# Mutating a nanobody against DsrE

The target is the sulfur reduction protein DsrE from Pseudomonadota.

Target sequence: MLPMTTVTVVIQNSPYKENNKAWHALRFAGAALAEDMAVRVHLLDDGVEVGRHSHKVPEGAVNLEELLSELIECGLEVRACGMALNDCSIDESAMLPGIERGSMKALANWVKNSEHVMVF

Starting nanobody, numbered sequentially along the chain: EVQLVESGGGLVQAGGSLRLFCAASGFTVSSSYVAWLRQAPGKRREWVALIRGNGNPDYAKSVKDRFTISRDNAKNTVSLQMNSLKPEDTAIYFCAKFDFIDGRVYSSWGQGTQVTVSS

In silico complex, binder last:
């Protein structure tokens, strides 16, 4: 087994909002996977909306729901903060398949065991 | 210029085996993510298997333990060994390079090779 560099990506911002921070986060995650990194995404605050089913994709925008689904198939590990899901009134059944429940303790563990951390 | 050419498709009886090949040019398979996808008539294209740059494979649940992805670095090819074939495996099989250019997970595709499994 060849060793792999690990990066943890935190997404705090809603999809499709100004500055496109969620889009840039998924762009980075995809590029990191293509660089043969282990990539872990933790959805926090409004960022949990990135992981929902049935996005209303603005005209001209990249469909982040489809992108995230494809990245999960390519090995992206994704967790959504449980407190943020509750605050947004999102049932776990409304999340894309493959997204696990996360917590601050789980995030801290991922960060502890990553070479790099990126926050968007 | 990146090119991918699939071959090895054909007609086979249920329970039989086929080996598909993907000949790559314009990049080196030894350090690249390459995937096999398939598209059955009237269905969306679905992921089947991938091999990572470090050589680690992964498989869709429906084909795990029946299909094996591998690469031959000397010939710059990726292959898919398909065993215990079922009629539901009937599809056009594509190989694709995962490189994530311009927000697209797969930037380069082959023309595909037809696999037909008869009962």
């Amino acid at each position: 087994m060849l060793p792999m560099t690990t990066v943890t990506v935190v997404i705090q911002n809603s999809p499709y909002k100004e500055n496109n921070k969620a889009w840039h986060a998924l762009r980075f995650a995809g590029a990191a996977l293509a660089e043969d990194m282990a990539v872990r995404v933790h959805l926090l605050d409004d960022g949990v909306e990135v992981g929902r089913h049935s996005h209303k994709v603005p005209e001209g925008a990249v469909n982040l729901e489809e992108l995230l689904s494809e990245l999960i198939e390519c090995g992206l590990e994704v967790r959504a903060c449980g407190m943020a899901l509750n605050d947004c009134s999102i049932d776990e059944s409304a999340m894309l398949p493959g997204i696990e429940r996360g917590s601050m303790k789980a995030l801290a563990n991922w960060v502890k065991n990553s070479e790099h951390v990126m926050v968007f | 210029e990146v090119q991918l050419v699939e071959s090895g498709g054909g007609l086979v009886q249920a329970g039989g085996s086929l080996r598909l090949f993907c000949a790559a040019s314009g990049f080196t398979v030894s350090s690249s993510y390459v995937a096999w996808l398939r598209q059955a008539p009237g269905k969306r294209r679905e992921w089947v298997a991938l091999i990572r740059g470090n050589g680690n494979p992964d498989y869709a649940k429906s084909v795990k333990d029946r299909f094996t992805i591998s690469r031959d670095n000397a010939k710059n090819t990726v292959s898919l060994q398909m065993n215990s074939l079922k009629p539901e495996d009937t599809a056009i099989y594509f190989c694709a390079k995962f490189d994530f250019i311009d927000g697209r997970v797969y930037s380069s595709w082959g023309q595909g090779t037809q696999v037909t499994v008869s009962s």

The structures and binding effects described here may be plausible, but all are computed predictions, not measurements.

## CDR3 and the target's helices

Trial 1. Is binding preserved in the V105K variant? The binder's V105, in CDR3, rests against target E70 and L71.

Result: No, predicted binding is reduced. The variant has no reliable pose. Despite the nearby glutamate, a long, charged lysine may fit poorly beside the leucine.

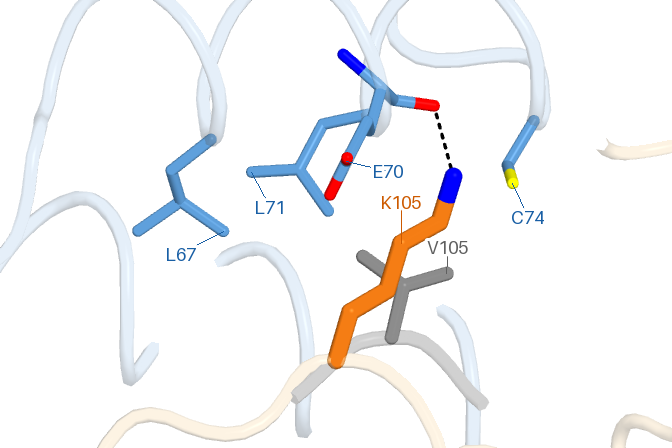
V105K, with the old side chain gray, the new one orange and target L67, E70, L71 and C74 blue. Each close-up shows one of several predicted models, with close polar atoms joined by dashes; the text follows the consensus of the predictions, so the two can differ.

Trial 2. Is F98R deleterious to binding? In CDR3, F98 touches target L33, A34 and C74.

Result: Yes, it is predicted to be deleterious. No convincing complex emerges, perhaps because arginine brings charge into a nonpolar patch.

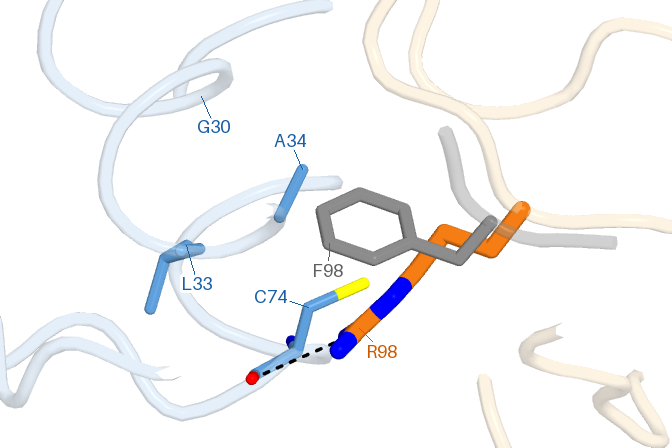
F98R beside target G30, L33, A34 and C74.

Trial 3. Is the binder improved by V105P? Proline replaces the valine lying against target E70 and L71.

Result: It appears not; predicted binding is about the same, and valine stays. Proline is also compact and nonpolar, but the pose is too uncertain to explain the tie.

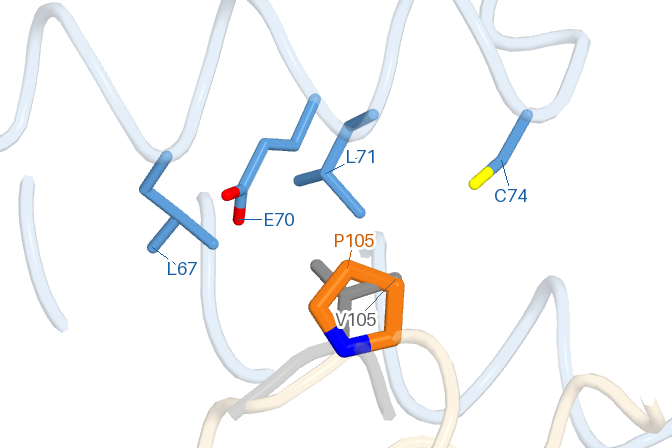
V105P beside target L67, E70, L71 and C74.

## CDR1 and CDR3 around target C74

Trial 4. Can the Y33F variant out-bind the baseline? The mutation removes the hydroxyl from a CDR1 tyrosine that touches target L33.

Result: Yes, it is predicted to, and Y33F joins the baseline. The ring now meets target C74, and binder R52 gains a hydrogen bond to the backbone of target M37. Losing the hydroxyl may let the ring settle onto nonpolar surface.

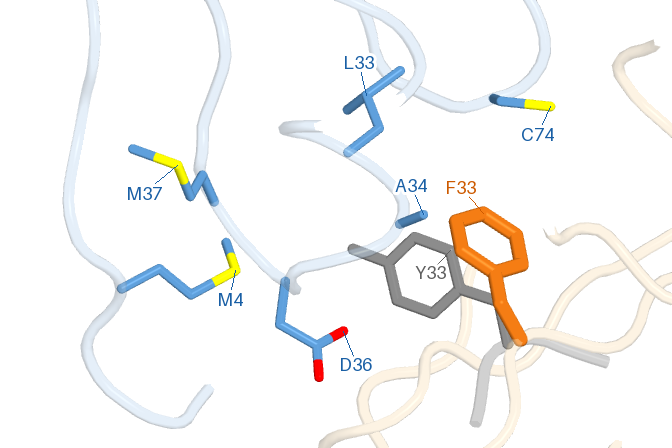
Y33F beside target L33, M37 and C74.

Trial 5. Can I order F98H without worrying about losing binding? Binder F98 now lies against target L33 and C74.

Result: No, binding is expected to drop. The variant cannot be placed with confidence; histidine's smaller, more polar ring probably suits this patch less well.

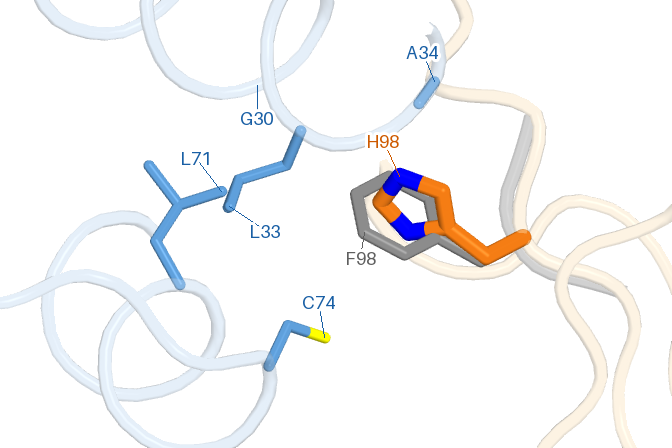
F98H beside target L33, A34 and C74.

## CDR2 and the loop at target D36

Trial 6. Is binding preserved with G53F? In CDR2, G53 hydrogen-bonds through its backbone to target D36.

Result: No, modelled binding is reduced. Binder F53 and F33 both touch target D36, and binder F100 reaches target A31. However, F33 leaves target C74, and binder R52 and N54 lose their hydrogen bonds to target M37 and D36, respectively. The rigid ring may push the loop out of position.

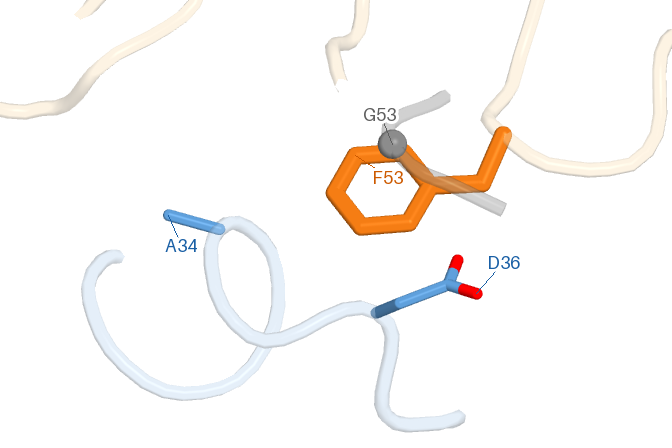
G53F beside target A34 and D36.

Trial 7. Is R52Y deleterious? This CDR2 arginine donates hydrogen bonds to the target backbone at L33 and M37.

Result: Yes, the predicted loss is large. No dependable pose is found. Tyrosine probably cannot bridge two backbone carbonyls as arginine does.

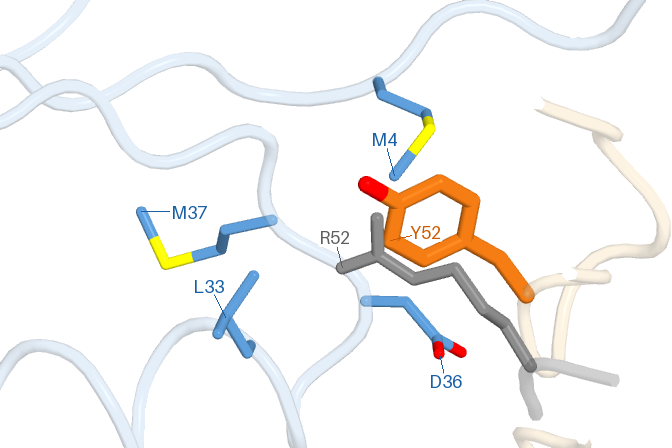
R52Y beside target M4, L33, D36 and M37.

Trial 8. Is the binder improved by R52T? Threonine replaces the same arginine, bonded to target L33 and M37.

Result: It appears not; computed binding worsens sharply. The pose is unresolved. Threonine can hydrogen-bond, but is likely too short to reach these partners.

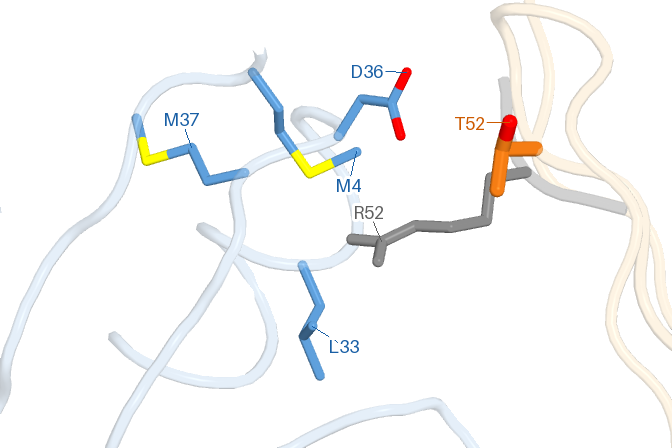
R52T beside target M4, L33, D36 and M37.

## The CDR3 aromatics and CDR2

Trial 9. Can the F100R variant out-bind the baseline? In CDR3, F100 sits against target R27, G30 and L67.

Result: No, it is predicted to fall far short. There is no trustworthy pose. Arginine gives up the nonpolar ring and may be repelled by target R27.

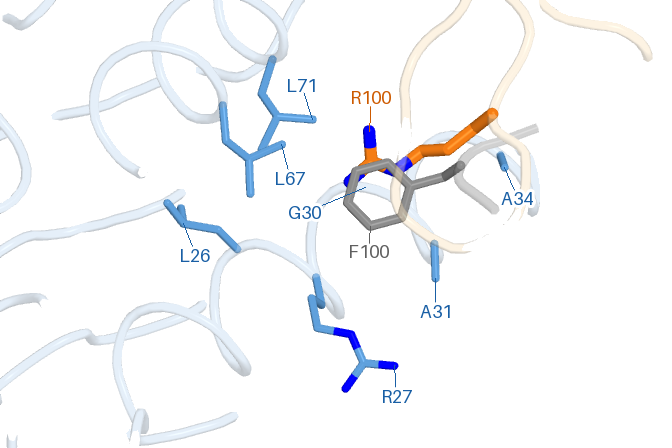
F100R beside target R27, G30 and L67.

Trial 10. Can I order F100W without risking binding? This enlarges the ring that touches target R27, G30 and L67.

Result: Yes, predicted binding improves greatly, and F100W is carried forward. Tryptophan covers target G30, L33, A34 and C74. The binder's framework also engages: L37 touches target E73, R45 forms a salt bridge with it, and R44 meets target P97. Binder L50 loses its contact with target C74, and binder R52 its bond to target M37. Small glycine and alanine residues plausibly leave room on the helix for a broad ring.

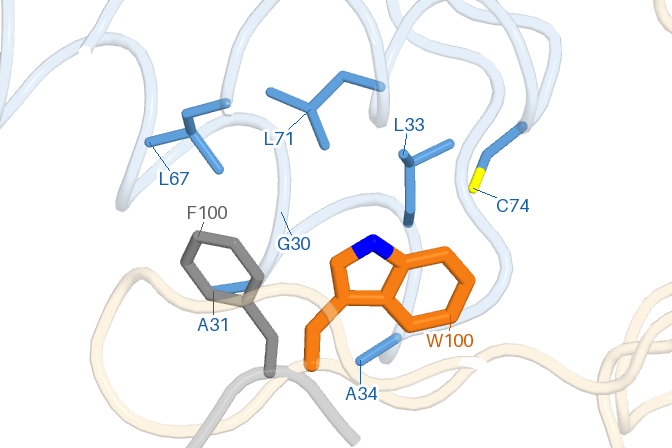
F100W beside target G30, L33, A34 and C74.

Trial 11. Is binding preserved with G53K? The CDR2 glycine still makes its backbone hydrogen bond to target D36.

Result: Preserved and improved, by prediction, so the baseline becomes Y33F/G53K/F100W. Lysine keeps the bond and adds no contact that explains the gain. A flexible positive side chain may simply be favorable near aspartate.

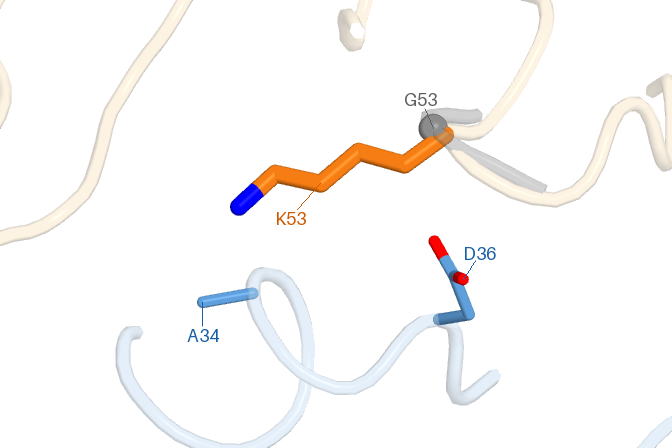
G53K beside target A34 and D36.

Trial 12. Is F98H deleterious on this baseline? Here binder F98 leans on target C74.

Result: Yes, it is predicted to be strongly deleterious. Histidine touches target A34 instead. Binder F33 and L50 pick up target C74, and W100 adds target A31. Binder R52 and N56 lose contact with target D36 and M4, respectively, while binder K61 moves away from the like-charged target R79. The polar ring may reseat the binder at CDR2's expense.

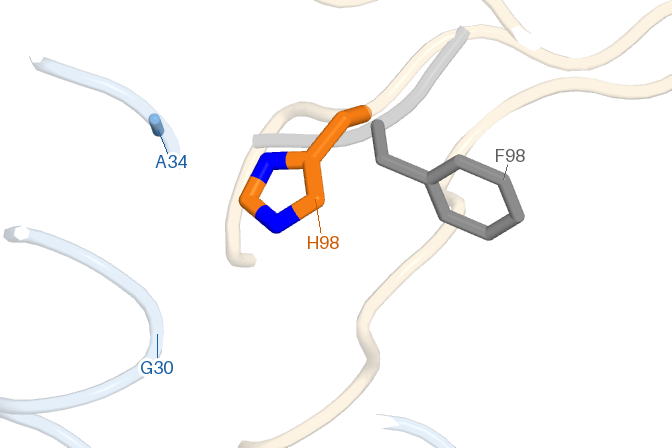
F98H near target G30 and A34, with the old binder laid onto the new pose.

Trial 13. Is the binder improved by W100F? This restores phenylalanine where tryptophan covers target G30, L33, A34 and C74.

Result: It appears not; predicted binding is much worse. The pose shifts, placing the ring on target R27, G30, L67 and L71. The framework contacts gained in trial 10 disappear, although binder R44 forms a salt bridge with target E73, L50 regains target C74 and F98 regains target L33. Tryptophan seems to set how the whole nanobody sits.

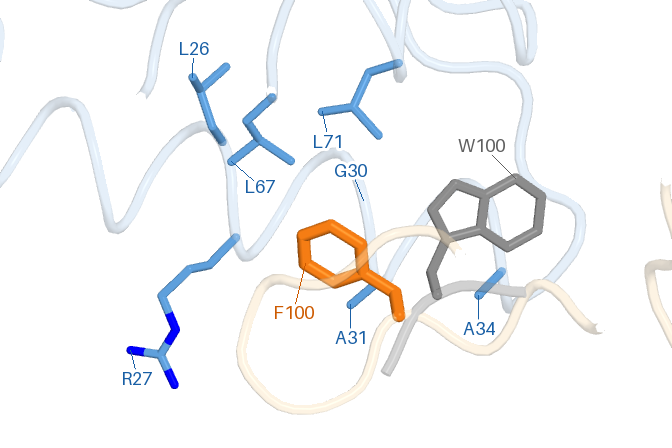
W100F beside target R27, G30, L67 and L71.

Trial 14. Can the F98L variant out-bind the baseline? Leucine replaces the ring against target C74.

Result: No, its computed binding falls far short. No clear pose emerges. Leucine is nonpolar too, so phenylalanine's size or flat shape probably matters.

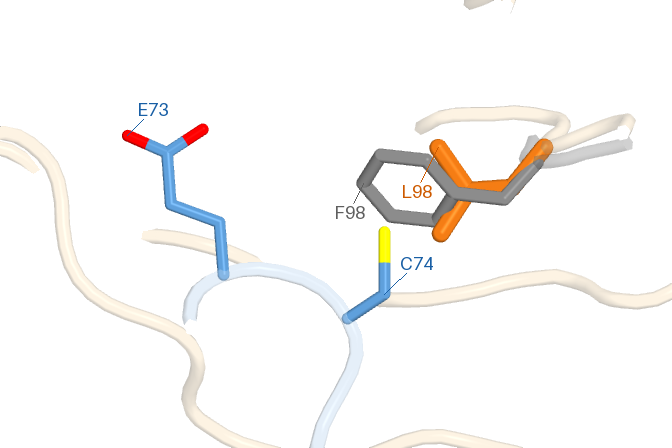
F98L beside target E73 and C74.

## Along the CDR2 and CDR3 loops

Trial 15. Can I order V105P on this baseline without losing binding? Binder V105 still touches target E70 and L71.

Result: No, binding is expected to drop steeply, and the pose is uncertain. The same mutation was neutral in trial 3, so proline's constrained backbone may conflict with the loop shape that binder W100 needs.

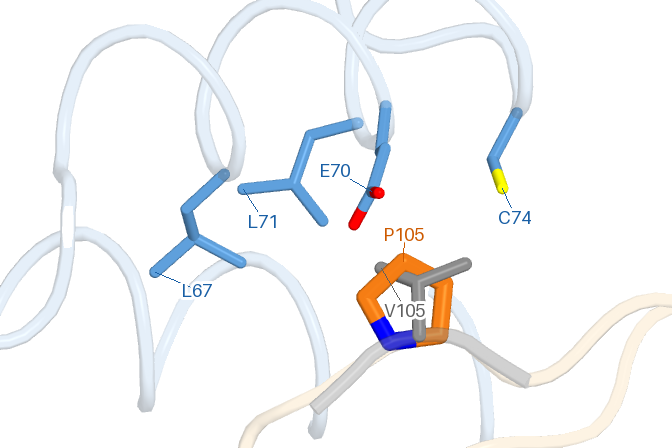
V105P beside target L67, E70, L71 and C74.

Trial 16. Is binding preserved with N54S? In CDR2, N54 touches target L2 and D36, and its backbone hydrogen-bonds to the latter.

Result: No, predicted binding is reduced. Serine keeps the hydrogen bond but loses both packing contacts, probably because it is shorter.

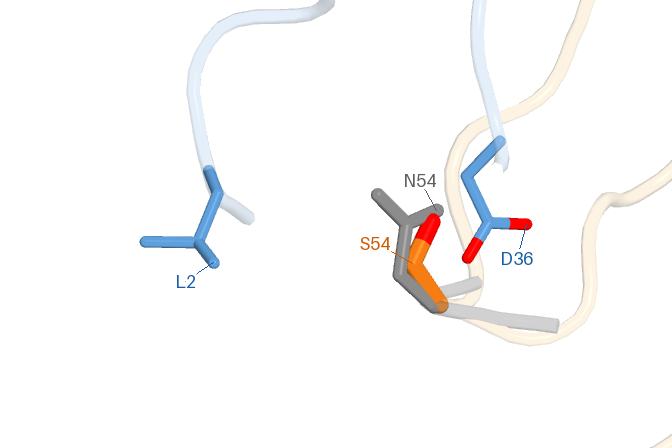
N54S beside target L2 and D36.

Trial 17. Is G103S deleterious? This CDR3 glycine only grazes target W23, R27 and L67.

Result: Yes, it is modelled as deleterious. Serine rests on target R27 and hydrogen-bonds to it, but binder W100 trades target L33 and C74 for R27, A31 and L67. The new bond apparently does not repay moving the tryptophan.

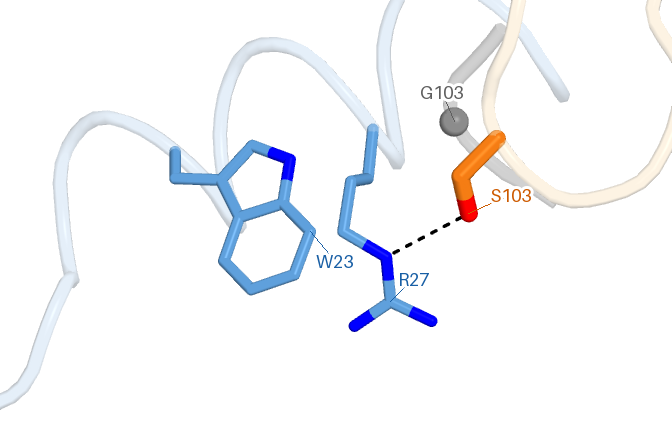
G103S beside target W23 and R27.

Trial 18. Is this baseline improved by R52Y? Binder R52 now lies against target M4, D36 and A38.

Result: It appears not; predicted binding hardly changes, and arginine stays. Tyrosine touches target M4, D36 and M37. Unlike in trial 7, arginine has no bonds to the target backbone to lose, which may explain the tolerance.

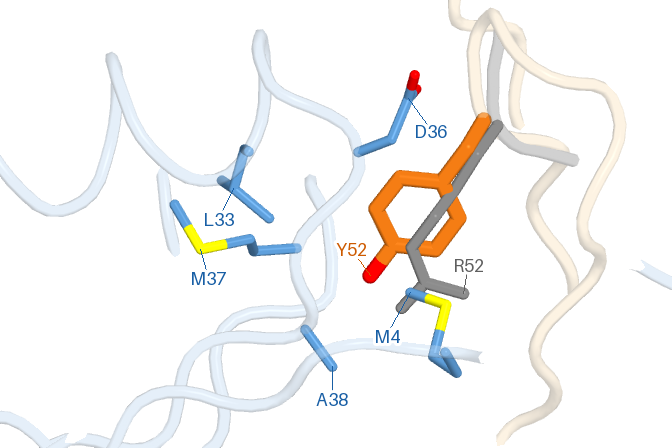
R52Y beside target M4, D36, M37 and A38.

Trial 19. Can the L50F variant out-bind the baseline? In CDR2, L50 just brushes target C74 and G75.

Result: No, it is predicted to fall far short. The ring reaches target C74, binder W100 replaces V105 against target L71, and binder K61 moves away from target R79. These contacts do not readily explain so large a loss, though crowding may contribute.

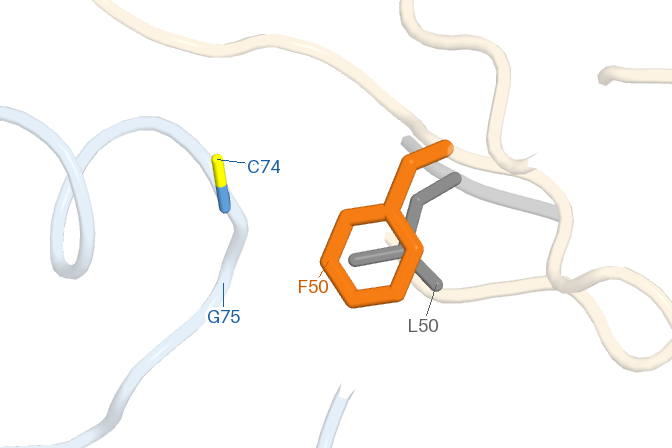
L50F beside target C74 and G75.

## The whole interface

The best design is Y33F/G53K/F100W, with a confidently modelled interface and far better predicted binding than the start.

Final sequence: EVQLVESGGGLVQAGGSLRLFCAASGFTVSSSFVAWLRQAPGKRREWVALIRKNGNPDYAKSVKDRFTISRDNAKNTVSLQMNSLKPEDTAIYFCAKFDWIDGRVYSSWGQGTQVTVSS

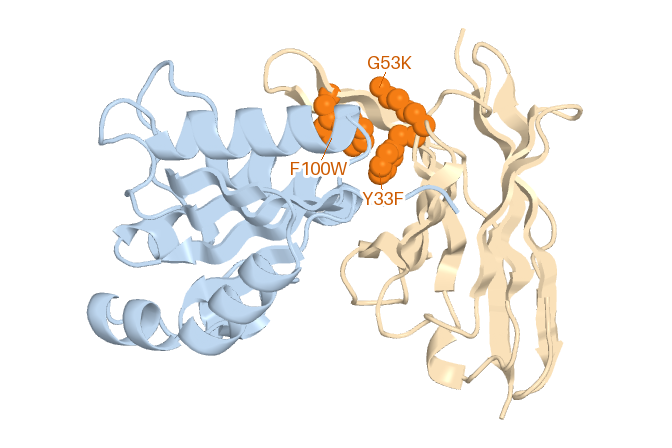
The final complex, with the target pale blue, the binder pale orange and the Y33F/G53K/F100W side chains as orange spheres.

Against DsrE's helices, the predictions favor nonpolar CDR3 side chains: tryptophan at 100 over target G30, L33, A34 and C74, phenylalanine at 98 against target C74, and valine at 105 on target E70 and L71. In CDR1, they prefer phenylalanine to tyrosine at 33.

Near target D36, they favor lysine at binder position 53 and asparagine at 54, both hydrogen-bonding through the backbone. Position 52 accepts arginine or tyrosine in the final design, but strongly prefers arginine when it bonds to the target backbone. Framework R45 and K61 add salt bridges to target E73 and E100, respectively, though neither is tested by mutation.

The predictions discourage positive charge at binder positions 98, 100 and 105, histidine or leucine at 98, phenylalanine at 50 or 53, serine at 54 or 103, and, in the final design, proline at 105. They favor keeping the tryptophan and CDR2 in place over adding contacts that disturb them.